# Working across the interface of a MipA/OmpV minibinder

The starting design was a 66-residue minibinder that laid two helices against a largely β-stranded target, a MipA/OmpV family protein from Saccharospirillum. Its C-terminal strand, strand 2, paired with the target's backbone.

Target sequence: MLPAPSFQLDINGYRLQTRGPGFAADLVPSNRLSLGPVVRYSGGRSEDDLGEKGKGLPTVPASVETGLSVGSGIPWRVVGVPLPGVALAQLDVFTTLPGGHESPYATASGGWVTSVTDRWSLIGTLGASYYSAEYSDRFFSLDDATAQATGLEAYDADAGWQDLSLTLVSNLRWTPRWSLFTLVSVSRYQGDAARSPIIRQLDARNRYLGVLGVSYQWLGD

Starting binder: MEKKREDFEEIDSPLQLIMIEAEKRGFSGAVQFALQIFARKLRQRNDKKKPSKWLFFFPAFFFNSN

Backbone model:
Amino acid sequence: MLPAPSFQLDINGYRLQTRGPGFAADLVPSNRLSLGPVVRYSGGRSEDDLGEKGKGLPTVPASVETGLSVGSGIPWRVVGVPLPGVALAQLDVFTTLPGGHESPYATASGGWVTSVTDRWSLIGTLGASYYSAEYSDRFFSLDDATAQATGLEAYDADAGWQDLSLTLVSNLRWTPRWSLFTLVSVSRYQGDAARSPIIRQLDARNRYLGVLGVSYQWLGD
Amino acid sequence: MEKKREDFEEIDSPLQLIMIEAEKRGFSGAVQFALQIFARKLRQRNDKKKPSKWLFFFPAFFFNSN
Repeated sequence: MLPAPSFQLDINGYRLQTRGPGFAADLVPSNRLSLGPVVRYSGGRSEDDLGEKGKGLPTVPASVETGLSVGSGIPWRVVGVPLPGVALAQLDVFTTLPGGHESPYATASGGWVTSVTDRWSLIGTLGASYYSAEYSDRFFSLDDATAQATGLEAYDADAGWQDLSLTLVSNLRWTPRWSLFTLVSVSRYQGDAARSPIIRQLDARNRYLGVLGVSYQWLGD
Repeated sequence: MEKKREDFEEIDSPLQLIMIEAEKRGFSGAVQFALQIFARKLRQRNDKKKPSKWLFFFPAFFFNSN
């Protein structure tokens, strides 16, 4: 298996790095706050994503999204909570690349990272996404013509908090170099997204992802 | 001013793969934050000497269809 391309450049406290299918910059030279632009690829919803259940339903073209990300973290003990580890938060605001069909949205996330032991780390994150009316319309609305052609009802999705997610990561180092990695993520559409005939037809309100990996790491001497 | 060659991309490459696969399945935001946190924790463990490098990573992906 080939690893995906990745880089991080740190220059005088400023940072530029890959971030999934995109890039992010941190323009604040601080250990307590990150803030900067993000650009990323979004795959939309293709015919392959729709499959047999979704035949005739609208696709959403892939796009490039641009936005801002702000994040911070603080140990629980500093805020007076008697828990181990660090509490974290992130707010991302995105829209499609200017000059296209603008579909703004925001994602607010909270996280917790702790070392249960020297060899066992746990991370949990919660996310909630607020979709603009334009974004909701692109992904969840169904016009009269398509509704008639597919036998579903026409639907007009509006702005709102429409996605909620939980991700858990466990990393267990059973030797200094060998580790077992586990990630589980669950996302559930809310509000107008959950009531969309498209989401109901696809049975896609709850979405699950799991990753299980065994890794070997070495220090570059 | 300068970048350290050994701090570059190697520690994040397998996590980047997971982020890309998650984006294909509509999970990028939730998974991205968790993996970003994990990558930072790995760097904190190793930042005094040399960055860790992945030699092998064998992910198995499990998901429901859309």

All structures and binding changes here were predicted by a computational model, not observed. Each candidate was built from the best binder so far, the working design, and compared with it.

## The two helices

With Q32Y+R40D+N46Y, the binder was much less likely to bind, by the model. In helix 2, Q32 had hydrogen-bonded to target R19 and Q90, R40 had sat near the like-charged target R15, and N46 had lacked a steady partner. The candidate had no reliable placement, so contacts could not identify the cause.

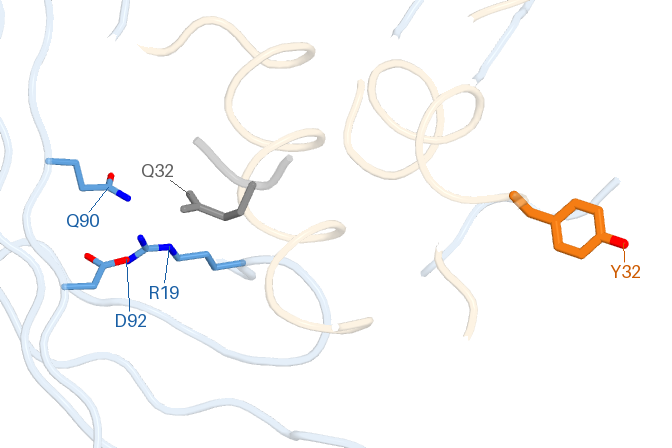
Q32Y overlaid on the starting pose near target R19, Q90 and D92, with the old side chain gray, the new one orange and target residues blue. Throughout, dashed lines are the polar contacts of just the one model drawn; the discussion ignores those that don't recur across predictions.

A22N+Q32Y+R45P was also much less likely to bind, by the model, and its position was again uncertain. Binder A22 had grazed target L209, and R45 had been near target R173. The shared tyrosine may have been too bulky, but proline could equally have disrupted helix 2.

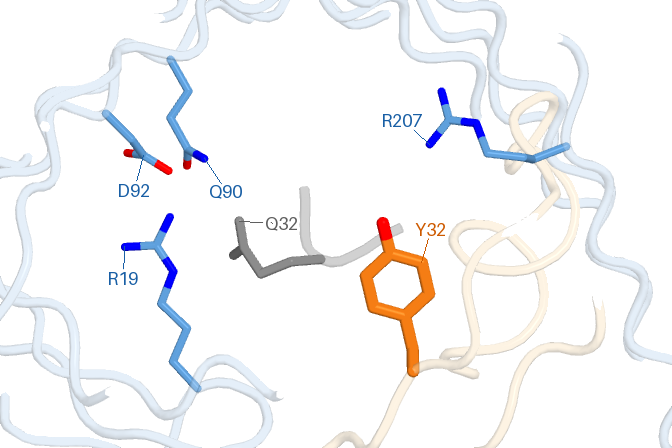
Q32Y overlaid on the starting pose beside target R19, Q90, D92 and R207.

Q16N+F33L+I37A made binding more likely, by the model, and became the working design. In helix 1, N16 kept the hydrogen bond to target G20's backbone but gave up packing against A4 and S6. In helix 2, L33 preserved most of the phenylalanine's contacts, including target L88 and T125, while A37 retained only target I123. Smaller side chains may have seated the helices better, though no edit was tested alone.

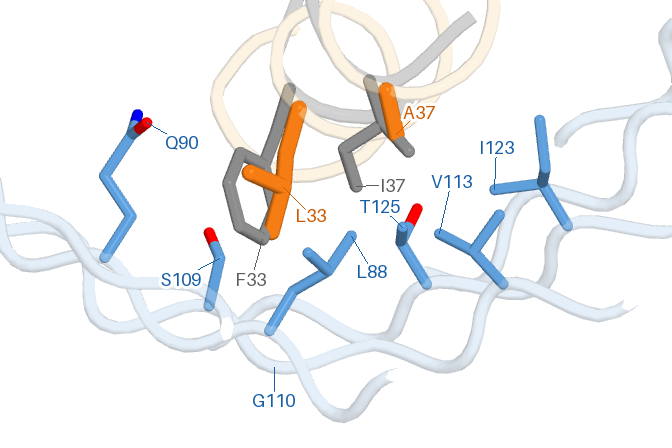
F33L and I37A among target L88, Q90, S109, G110, V113, I123 and T125.

## The connecting loop, helix 1 and strand 2

F27H left the modelled likelihood of binding about unchanged and was not kept. In the loop between the helices, F27 had lain against target S185 to S187 and R207 to L209. Histidine kept most of that packing and hydrogen-bonded to both serines, suggesting that a polar ring also fitted.

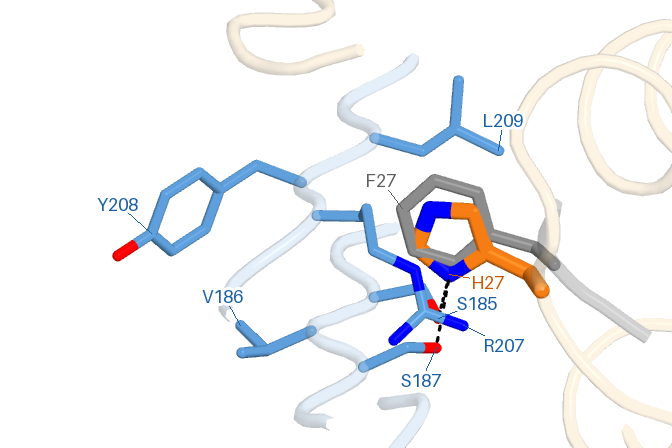
F27H beside target S185 to S187 and R207 to L209.

The model rated I20W+A34V+L55F much less likely to bind. Binder I20 had rested on target G20 and P21, A34 on target T125, and L55 had paired with target Y216's backbone. Every edit added bulk, so crowding was plausible, but no dependable structure emerged to show where.

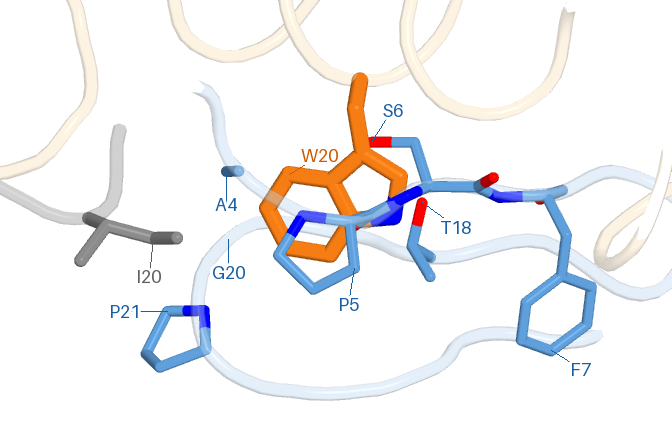
I20W overlaid on the working design's pose near target A4, G20 and P21.

A60M, in strand 2, was about as likely to bind, by the model, and was set aside. The alanine's backbone pairing with target L212 gave way to methionine packing against target V211, apparently an even trade.

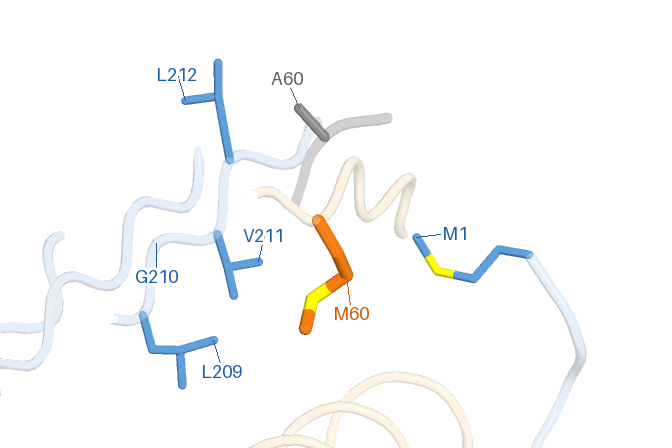
A60M near target M1 and L209 to L212.

F8H+P59L was more likely to bind, by the model, and both edits were carried forward. Near the binder's N-terminus, H8 lost the phenylalanine's contacts with target S6, F7, Q8 and Q17. In strand 2, P59 had only brushed the target, whereas L59 made the backbone pairing with target L212 previously made by A60. Proline lacks a backbone NH, so replacing it may have allowed a better strand register, although the edits were not separated.

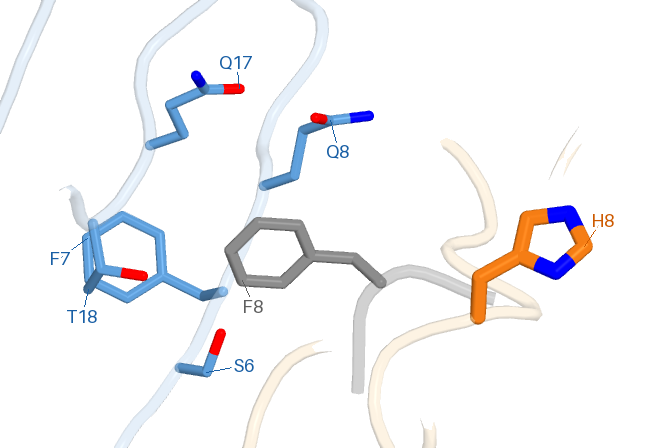
F8H near target S6, F7, Q8, Q17 and T18.

## Around the target's arginines

For I20M+E23R+R45H, binding was about as likely as before, by the model, and the working design stayed. M20 still covered target G20 and P21. R23 lost the salt bridge to target R40 and faced its like charge, but found a salt bridge to target E65 and a hydrogen bond to Y105. H45 eased the charge conflict with target R173 but lost a hydrogen bond to Q217. These exchanges may have cancelled out.

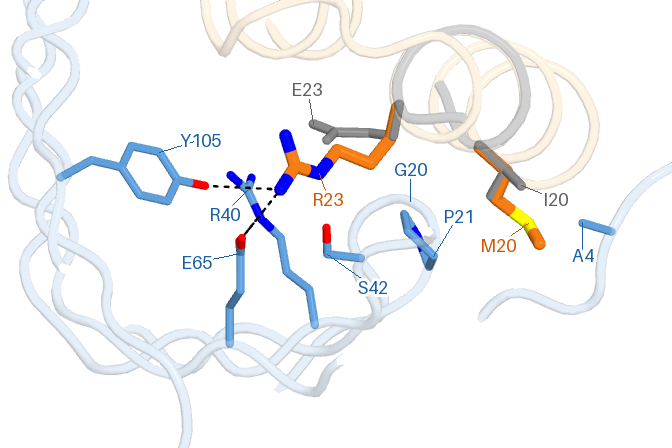
E23R and I20M near target G20, P21, R40, E65 and Y105.

K49E alone made the binder more likely to bind, by the model, and joined the working design. The lysine, at the end of helix 2, had lacked a stable partner. Glutamate formed a salt bridge with target R173 and a hydrogen bond with target Q217. Opposite charges probably helped, particularly with the binder's own R45 also near R173.

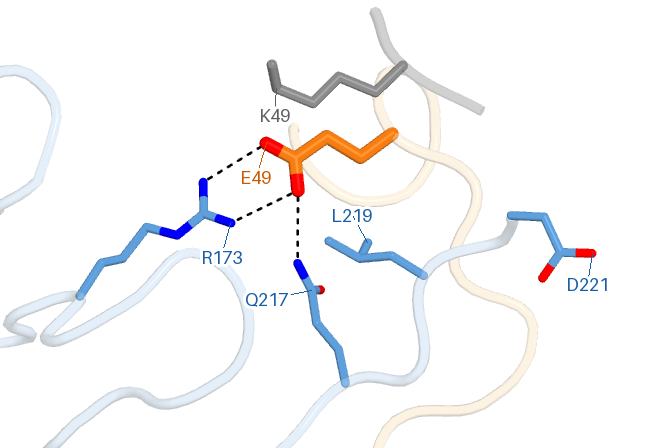
K49E near target R173, Q217, L219 and D221.

E23Q+Q32L came out about equally likely to bind, by the model, and was dropped. Q23 exchanged the salt bridge with target R40 for packing against it and a hydrogen bond to target Y41's backbone. L32 lost the hydrogen bonds to target R19 and Q90, suggesting that they were dispensable here.

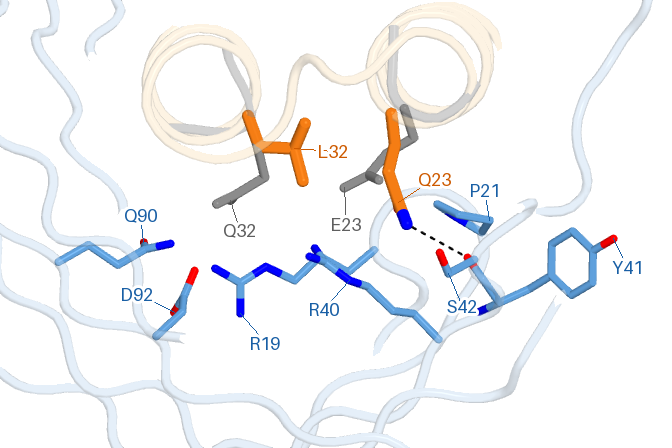
E23Q and Q32L near target R19, P21, R40, Y41 and Q90.

## The loop and helix 2

F27W was much less likely to bind, by the model. Tryptophan still contacted target S187 and R207 to L209, but no longer S185. The binder's tail lost hydrogen bonds to target Y208 and A204, though that had also happened with E23Q+Q32L at no clear cost. The contacts did not explain so large a drop, but the double ring may have fitted poorly where phenylalanine and histidine were accommodated.

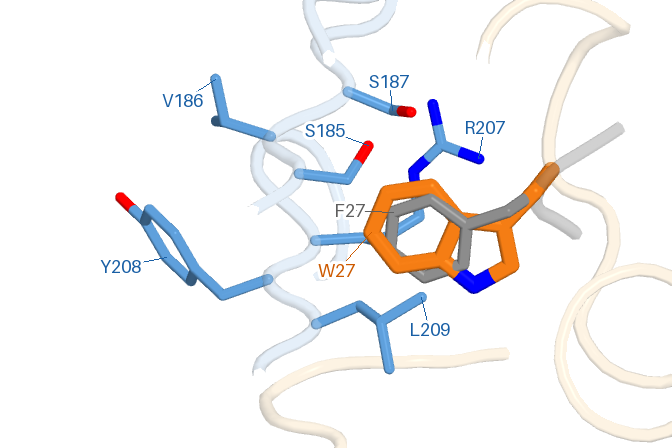
F27W beside target S185 to S187 and R207 to L209.

By the model, L35V+N46M+N64A was neither more nor less likely to bind, and it was not adopted. V35 had a looser hold on target L183 than leucine, and M46 only skimmed target Q217, as asparagine had. In strand 2, A64 kept target A204 but lost R207. The lost packing seemed to matter little.

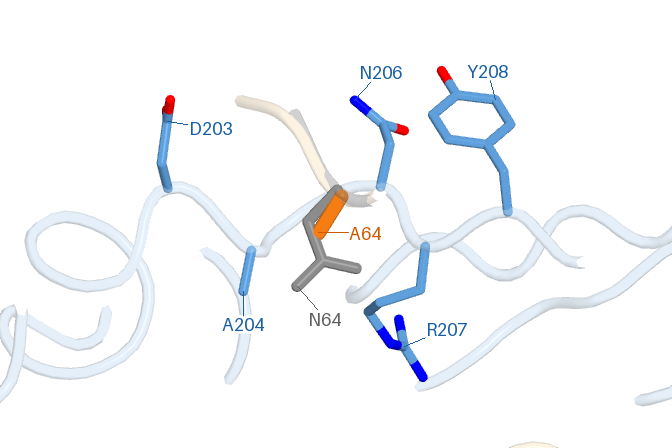
N64A near target D203, A204, N206, R207 and Y208.

I20V+R40I+E49R was less likely to bind, by the model, and was discarded. V20 maintained the contacts with target G20 and P21, and binder position 40 had no steady partner before or after. R49 touched target L219 but lost the Q217 hydrogen bond and turned the R173 salt bridge into a like-charge encounter. Given the K49E result, that reversal was the likeliest cause.

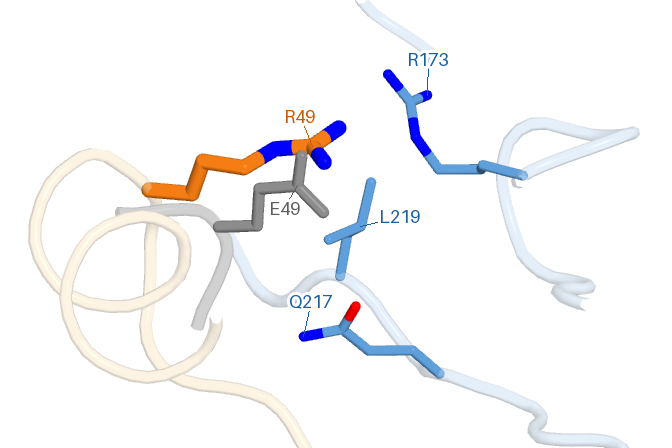
E49R near target R173, Q217 and L219.

The model made F27W+F38V+F56Y much less likely to bind and could not place it with confidence. Binder F38 had packed against target I123, N171 and F181, and F56 against target F181 and G213 to S215. F27W had already been damaging alone, so the effects of shrinking F38 or adding a hydroxyl to F56 remained unknown.

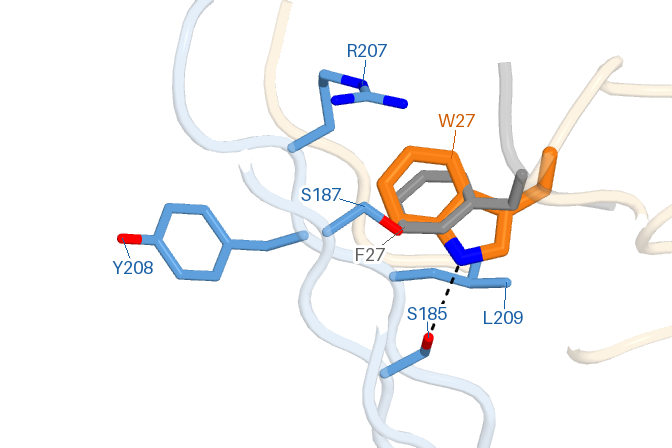
F27W near target S185, S187 and R207 to L209.

## Near the binder's termini

E9N stayed about as likely to bind, by the model, and was not retained. In helix 1, glutamate had packed against target S6 and hydrogen-bonded to its backbone. The shorter asparagine hardly reached it, suggesting a minor role for that contact.

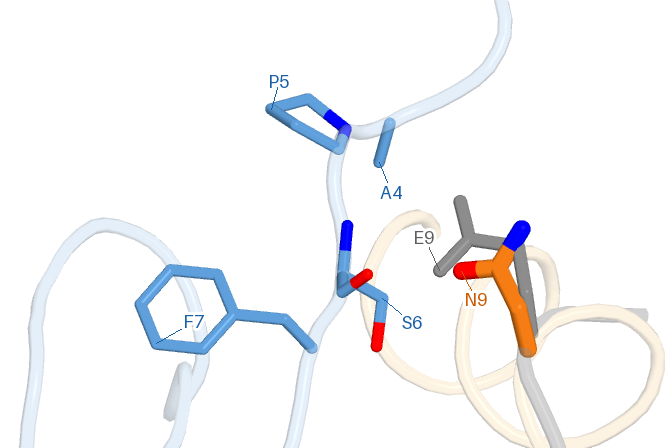
E9N near target A4, P5, S6 and F7.

M1E+N66S also left the modelled likelihood of binding essentially level and was not taken up. The binder's first residue moved from target I11 to N12. At the other end, S66 kept hydrogen bonding to target D203 but lost the bonds to R200, A204 and N206. Both ends appeared tolerant.

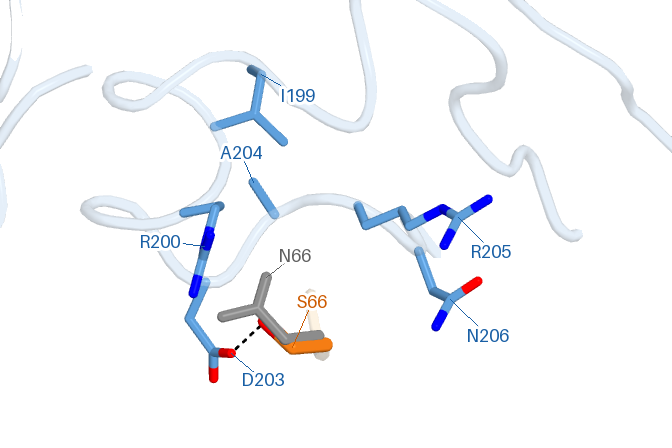
N66S near target R200 and D203 to N206.

## The whole interface

The best design carried F8H+Q16N+F33L+I37A+K49E+P59L. It was much more likely to bind than the start, by the model, and its predicted interface was confident.

Final binder: MEKKREDHEEIDSPLNLIMIEAEKRGFSGAVQLALQAFARKLRQRNDKEKPSKWLFFFLAFFFNSN

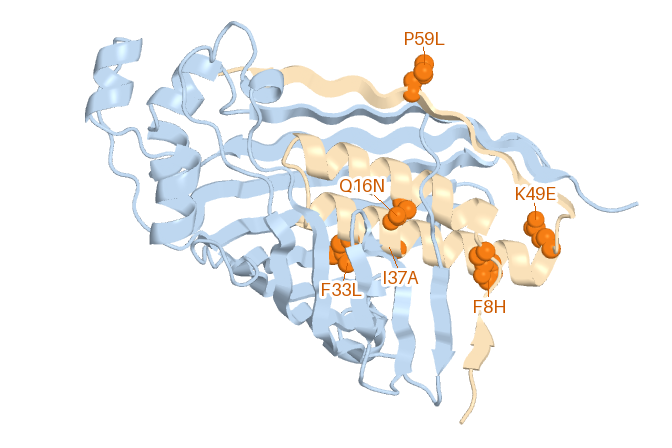
The final complex, with the target pale blue, the binder pale orange and side chains that differ from the start as orange spheres.

The predictions favored a binder strand paired along target Y208 to W218, with leucine rather than proline at binder position 59, an edit tested only alongside F8H. They also favored a compact hydrophobic face on helix 2, with L33, A34 and A37 against target L88, T125 and I123. Binder F38 and F56 covered target F181, though neither was varied alone, while N16 and I20 held helix 1 against target G20 and P21.

The clearest single preferences were glutamate at binder position 49, facing target R173 and Q217, and a single ring, phenylalanine or histidine, at position 27. The predictions argued against tryptophan at 27 and positive charge at 49. Tyrosine at 32, tryptophan at 20 and proline at 45 were suspect, but appeared only in combinations. Positions 9 and 23 and the binder's termini left more room for variation.